# Substitutions in a minibinder against a bacterial lipocalin-like domain-containing protein

The starting design was a helical minibinder of 69 residues, set against a bacterial lipocalin-like domain-containing protein. All structures here were modelled, so every effect on binding is a prediction, not a measurement.

Target: MKLPLFFLLLVTLSACNEGKSSDTVTEQEAQQDLALKLNGTWEMVGYYNYVNNKITDSFQPNLGYRQVKMYTDQKVMWSKNVPSDSSEWFGYGSYKQDNDELTETLEYGSEMMRRIIEEKHEFKYELVLEKNRFSQIEVDDEGNRLYSENYKRIE

Starting binder: MTFEEIKEIVTEITKGMSLYEIYRLFKGRSPEERARKVLREEGVTQELTDQDVRDFVRALQEIIVEKSQ

Modelled complex:
């Protein structure tokens, strides 16, 4: 024998319809307002050597060695202090950040840097940027990573 | 080492390099680490003094000046 079993009415979909496209647009605008910027002052904390795009060796500054970079909205300035050999290096110019590419166009600098700038004044790097750290990565003509300067924000 | 010995090595390594290539080669390293690495690769096995490191940097600067003239 068969018992006709009658159903339960599953009711009440509290349908919270969220307009996903509206929320998505709002989130994208907020993310662009939080875009990472180079503005500020940074101190080099190390450099890395690369082989096959992997870090194989690292070095940290010691003995009063300091390299500091400053960025404004459009300008870059950097200086290197090397107490052990009295060498002087500094540069000043403009920069552009384009996603993961950093381009610095140096206008002048210390004597050795001026001689280099006369031969080449535009310098391109791969950029890895975080709020309080960044890396400028030197690449060869084939795009292989060679060396990086790695910075920590100090303001 | 003598300055002349160091200058000879630096001259040979940088032979045929542009100023940008010399800049790129030594960029992002401490002067001490640059000197040690480069001189070891050229077969220098003796312990380097602080003066040897300074002489390496001086030799490099002289090469940049000479090549930029």
């Amino acid at each position: 024998m068969k018992l006709p079993l009658f159903f339960l009415l599953l009711v009440t979909l509290s349908a919270c319809n969220e307009g996903k496209s509206s929320d998505t647009v709002t989130e994208q605008e907020a993310q662009q307002d939080l875009a990472l910027k180079l503005n500020g002052t940074w101190e080099m904390v190390g450099y890395y050597n690369y082989v096959n795009n992997k870090i194989t060796d690292s070095f940290q500054p010691n003995l009063g060695y300091r390299q500091v970079k400053m960025y404004t909205d459009q300008k870059v300035m950097w200086s290197k202090n090397v107490p052990s050999d009295s060498s002087e290096w500094f540069g000043y110019g403009s920069y552009k950040q384009d996603n993961d590419e950093l381009t610095e166009t140096l206008e002048y600098g210390s004597e050795m840097m001026r001689r280099i700038i006369e031969e080449k004044h535009e310098f391109k790097y791969e950029l890895v940027l975080e709020k309080n750290r960044f890396s400028q990565i030197e690449v060869d003509d084939e795009g292989n990573r060679l060396y990086s300067e790695n910075y920590k924000r100090i303001e | 080492m003598t300055f002349e010995e160091i200058k000879e090595i630096v001259t040979e390594i940088t032979k045929g390099m542009s100023l940008y290539e010399i800049y790129r080669l030594f960029k992002g390293r401490s002067p001490e680490e640059r000197a040690r690495k480069v001189l070891r690769e050229e077969g220098v096995t003796q312990e380097l003094t602080d003066q040897d490191v300074r002489d390496f940097v001086r030799a490099l600067q002289e090469i940049i000046v000479e090549k930029s003239q």

On binder helix 2, L19 and Y20 made backbone hydrogen bonds to target E119, Y23 lay against a hydrophobic patch, and R24 paired with target E138. The next loop and the start of helix 3 reached target N49, F59, Y65 and V82, among others. Helix 4 ran from the target's S84–D85 loop to its helical residues M112 and R115. Each mutant was built on and compared with the best design so far, the baseline.

1. R54K changed a helix 4 arginine that rested on target S84 and D85. Computed binding stayed about level, and the baseline was kept. The lysine only grazed S84, suggesting that the arginine's packing contributed little.

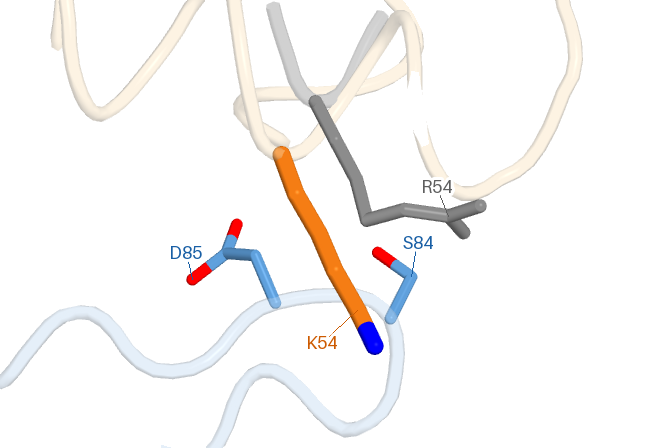
R54K beside target S84 and D85, with the old side chain gray, the new one orange and target residues blue, as in all close-ups. Here and below, any dashes link polar atoms that lie close in one sampled model; only those that persist from model to model count as bonds in the text.

2. L19P replaced a helix 2 leucine that lay against target E119 and hydrogen-bonded to it through the backbone. Predicted affinity was lower. Proline only brushed target I116 and E119, although binder S18 gained a hydrogen bond to E119. Proline has no amide hydrogen, and losing the backbone bond or the leucine's packing may explain the drop.

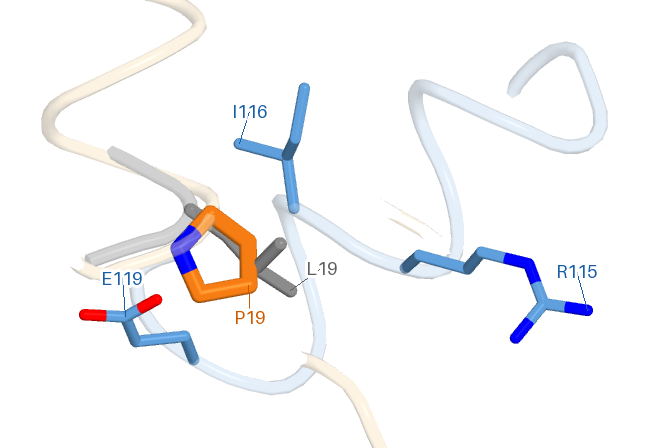
L19P with target R115, I116 and E119.

3. E42D shortened a helix 3 glutamate that had no consistent contact with the target. The mutant scored about even with the baseline. Aspartate also stayed off the interface, presumably leaving it undisturbed.

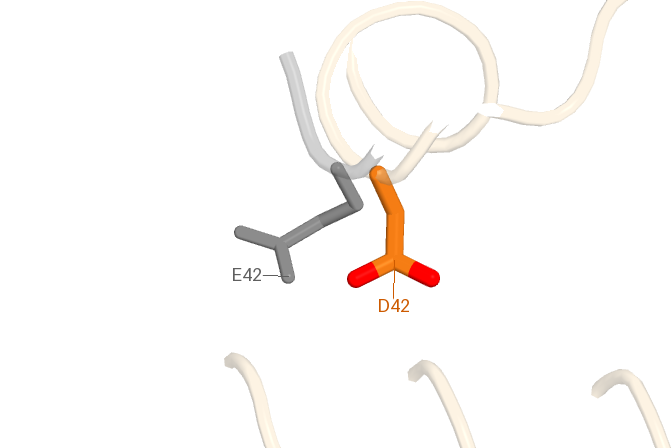
E42D, with no target residue near enough to draw.

4. R24D reversed the charge of the helix 2 residue salt-bridged to target E138. Computed binding went down sharply. The binder could no longer be placed reliably, so its contacts were unknown. An acid facing E138 would plausibly turn attraction into repulsion.

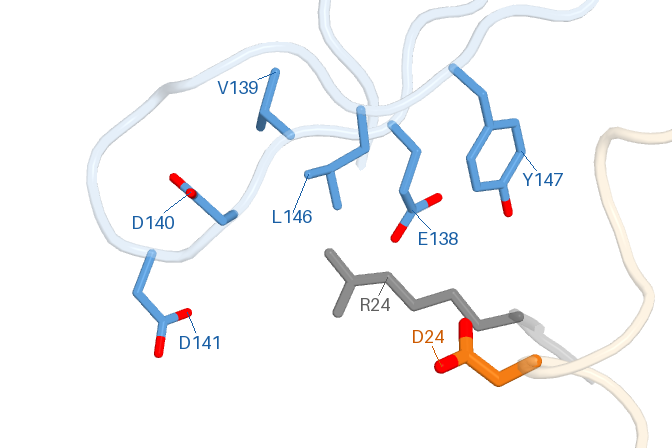
R24D near target E138, D140, D141 and Y147.

5. I64Y put an aromatic ring on helix 4, where isoleucine had touched target M112 and R115. The modelled interaction got much weaker. No dependable arrangement of the complex emerged; tyrosine may have been too bulky to fit against the target helix.

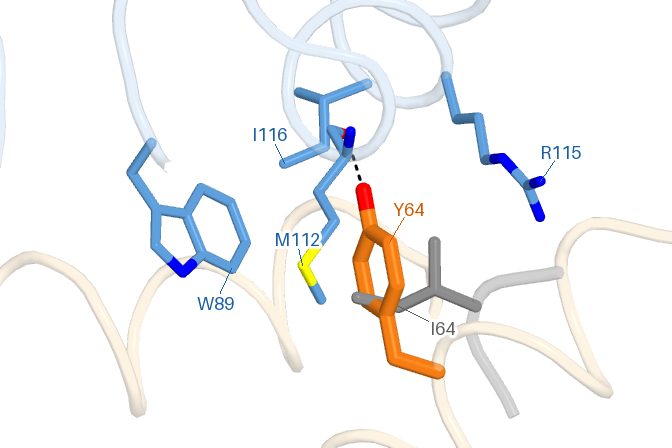
I64Y among target W89, M112, R115 and I116.

6. V57L enlarged a helix 4 valine in contact with target D85. Predicted affinity was essentially unchanged. Leucine only skimmed D85, an acidic residue that probably had little to offer a larger hydrophobic group.

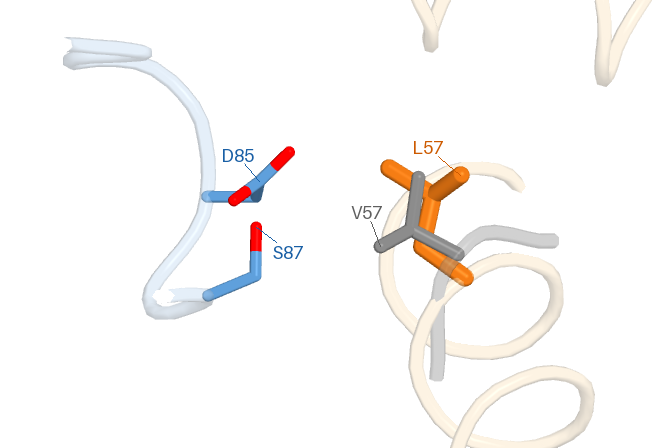
V57L next to target D85 and S87.

7. R54Q removed the charge from the arginine lying on target S84 and D85. Computed binding held roughly steady. Glutamine hydrogen-bonded to the backbone of S84. Together with R54K, this suggested a tolerant position that did not need a positive charge.

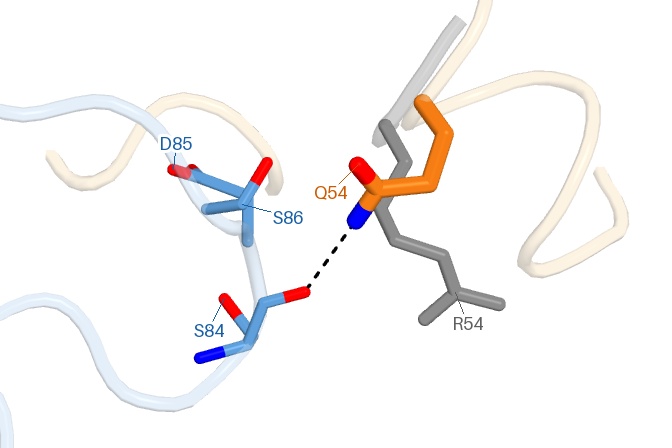
R54Q alongside target S84, D85 and S86.

8. Y20V trimmed a helix 2 tyrosine that touched target K120 and F123 and made a backbone hydrogen bond to E119. The mutant scored above the baseline and replaced it. Valine kept the bond and the K120 contact, while trading F123 for packing against E119. A compact side chain may have fitted this spot more comfortably, though the contacts alone did not settle why.

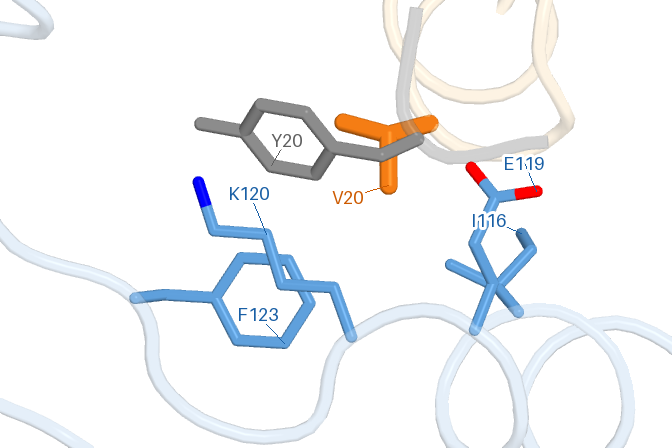
Y20V with target I116, E119, K120 and F123.

9. F26Y added a hydroxyl to a helix 2 phenylalanine that, in the new baseline, leaned on target W89 and made a backbone hydrogen bond to target K80. Computed binding went down. Tyrosine stayed against W89 and hydrogen-bonded to it, but the K80 bond disappeared and binder R54 left target S84 and D85. Accommodating the hydroxyl may have shifted the binder.

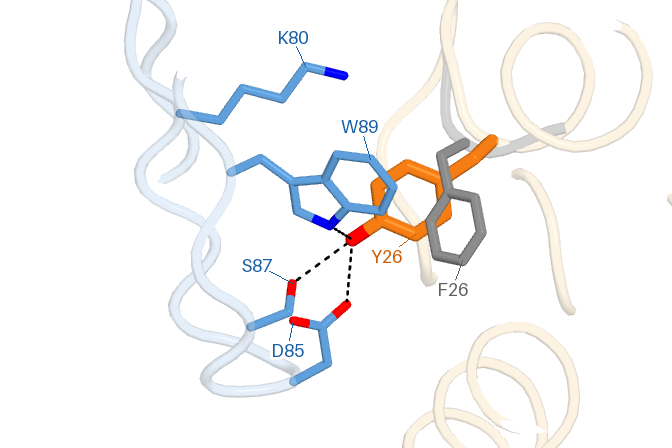
F26Y near target K80, D85, S87 and W89.

10. S30L made a binder loop position hydrophobic, where serine had touched target F59. The modelled interaction got weaker. Leucine reached target Y47, P61 and Y65, and binder R29 and E33 gained contacts. However, binder F26 lost target K80 and W89, and binder K27 lost target Y147, so the loop apparently gained its new contacts at the expense of more useful ones.

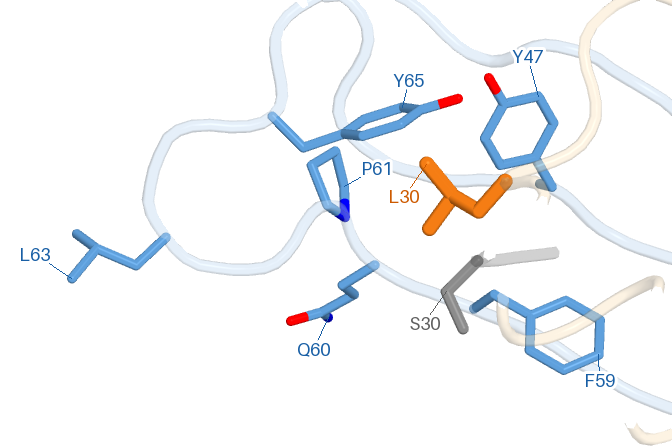
S30L among target Y47, F59, P61 and Y65.

11. L19Q put a polar side chain in place of the leucine that was packed against, and backbone-bonded to, target E119. Predicted affinity was far lower. Glutamine kept the bond and lay against target R115, while binder Y23 lost target F123 and binder F26 lost target K80 and W89. Taken with L19P, this suggested that the leucine side chain itself helped seat helix 2.

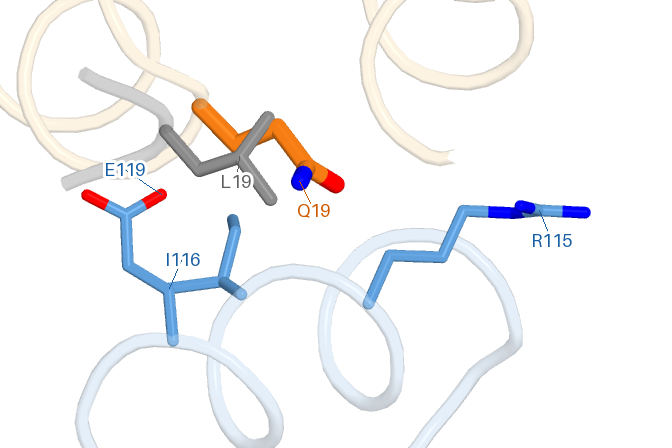
L19Q beside target R115, I116 and E119.

12. F26V removed the ring from the residue that met target W89 and was backbone-bonded to target K80. This mutant scored below the baseline. Both contacts persisted, and binder G28 gained a backbone hydrogen bond to target E149, so the contacts did not explain the loss. Valine perhaps covered W89 less fully.

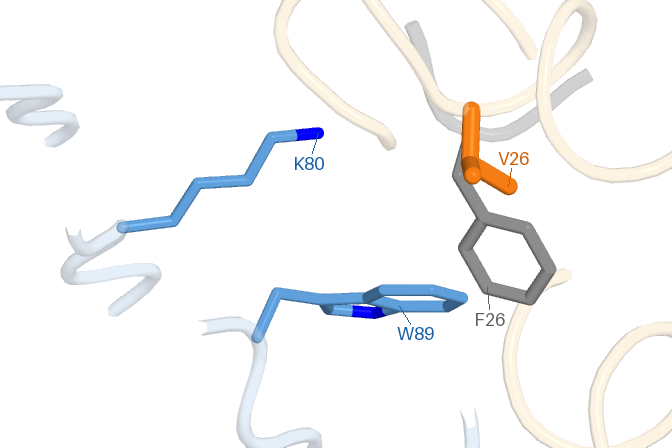
F26V with target K80 and W89.

13. V65L lengthened a helix 4 valine nestled against target M112 and R115. Computed binding went down steeply. Leucine kept R115 but exchanged M112 for target E111, and binder S30 gained a hydrogen bond to target N62. The longer side chain probably could not reproduce valine's hydrophobic fit against the methionine.

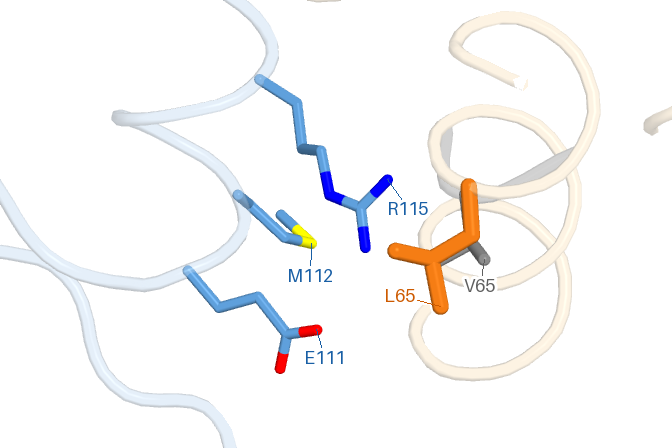
V65L next to target E111, M112 and R115.

14. P31A replaced the proline at the start of helix 3, which touched target Y65. The modelled interaction was about as strong as before. Alanine made no lasting contact, binder K27 moved its salt bridge from target E138 to E149, and binder V20 and R54 each lost some packing. The proline's contact seemed dispensable.

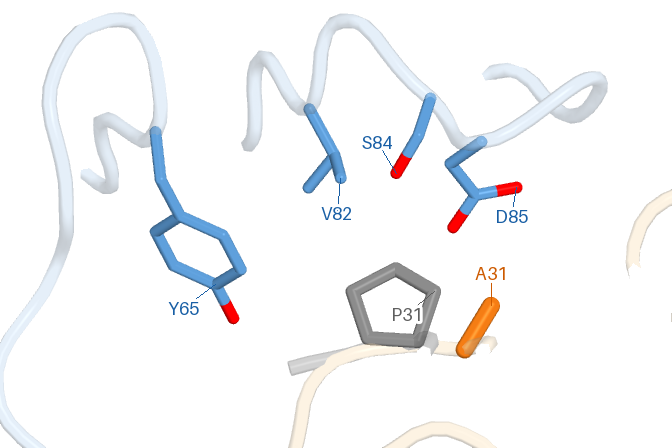
P31A near target Y65, V82, S84 and D85.

15. Q61F introduced a ring on helix 4, where glutamine had rested on target M112. Predicted affinity hardly moved, and the baseline stood. Phenylalanine kept M112 and added target S87 and W89, while binder V20 lost its packing on target E119 and binder R54 left target S84. Gains and losses may have cancelled.

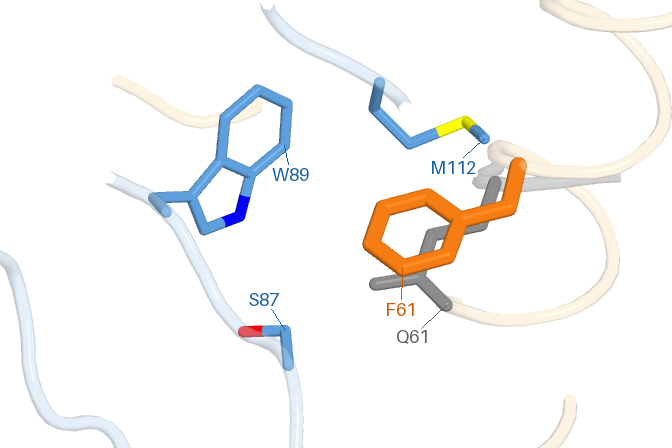
Q61F with target S87, W89 and M112.

16. K27Y replaced a loop lysine that formed a salt bridge with target E138 and lay against target Y147. The result scored below the baseline. Tyrosine kept only the Y147 contact, pointing to the lost charge pairing as the likely cost.

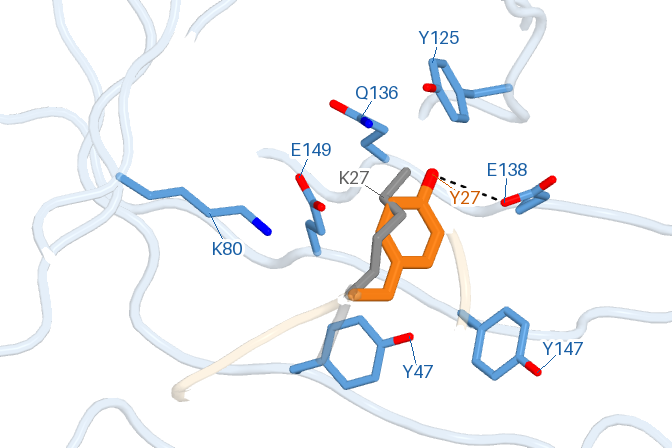
K27Y among target Y47, E138, Y147 and E149.

17. V65E placed an acid where valine had met target M112 and R115. Predicted affinity was much lower. Glutamate retained both contacts, and binder E33 picked up target F59, but the new carboxylate sat close to target E111. Repulsion probably compounded the loss of a compact hydrophobic group.

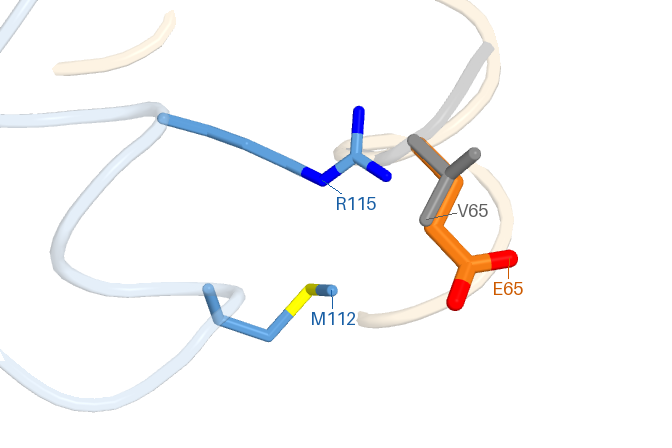
V65E beside target M112 and R115.

18. Y23W enlarged the helix 2 aromatic that sat on target W89, M113, I116 and F123. Computed binding went up, and the substitution was kept. Tryptophan held those contacts and also reached target W78, likely filling the hydrophobic patch more completely. Binder K27 gained target Y47 and a salt bridge to E149 but left Y147, and binder V20 and R54 shed some packing.

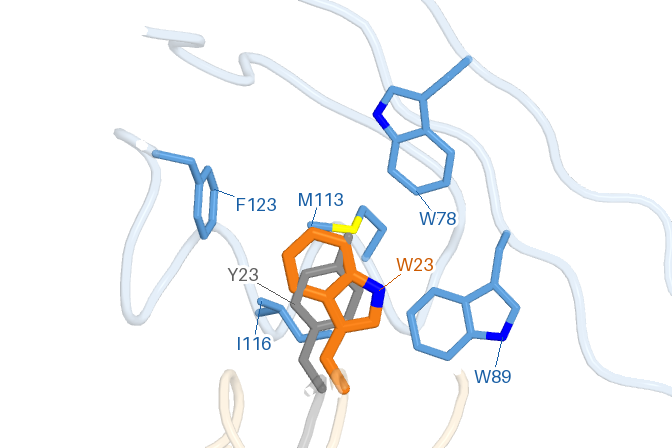
Y23W among target W78, W89, M113, I116 and F123.

The best design was Y20V+Y23W. It scored far above the starting design, and its interface was predicted with confidence.

Final binder: MTFEEIKEIVTEITKGMSLVEIWRLFKGRSPEERARKVLREEGVTQELTDQDVRDFVRALQEIIVEKSQ

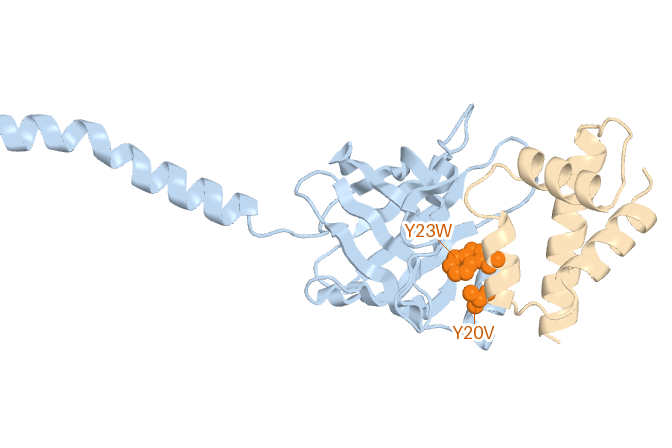
The whole final complex, with the target pale blue, the binder pale orange and the Y20V+Y23W side chains as orange spheres.

Against this target, the predictions favored a large aromatic at binder position 23, with tryptophan spanning target W78, W89, M113, I116 and F123. Around it, they favored leucine at 19 and a compact valine at 20, both backbone-bonded to target E119, and phenylalanine at 26 against target W89. Positive side chains at binder positions 24 and 27 suited the target's acidic E138 and, for 27, E149. On helix 4, the branched hydrophobic I64 and V65 suited target M112 and R115. Binder positions 31, 42, 54, 57 and 61 tolerated what was tried without gaining from it.

The binder changes to avoid, by the same predictions, were proline or glutamine at 19, an acid at 24 or 65, tyrosine or valine at 26, tyrosine at 27, leucine at 30, and extra bulk at 64 or 65.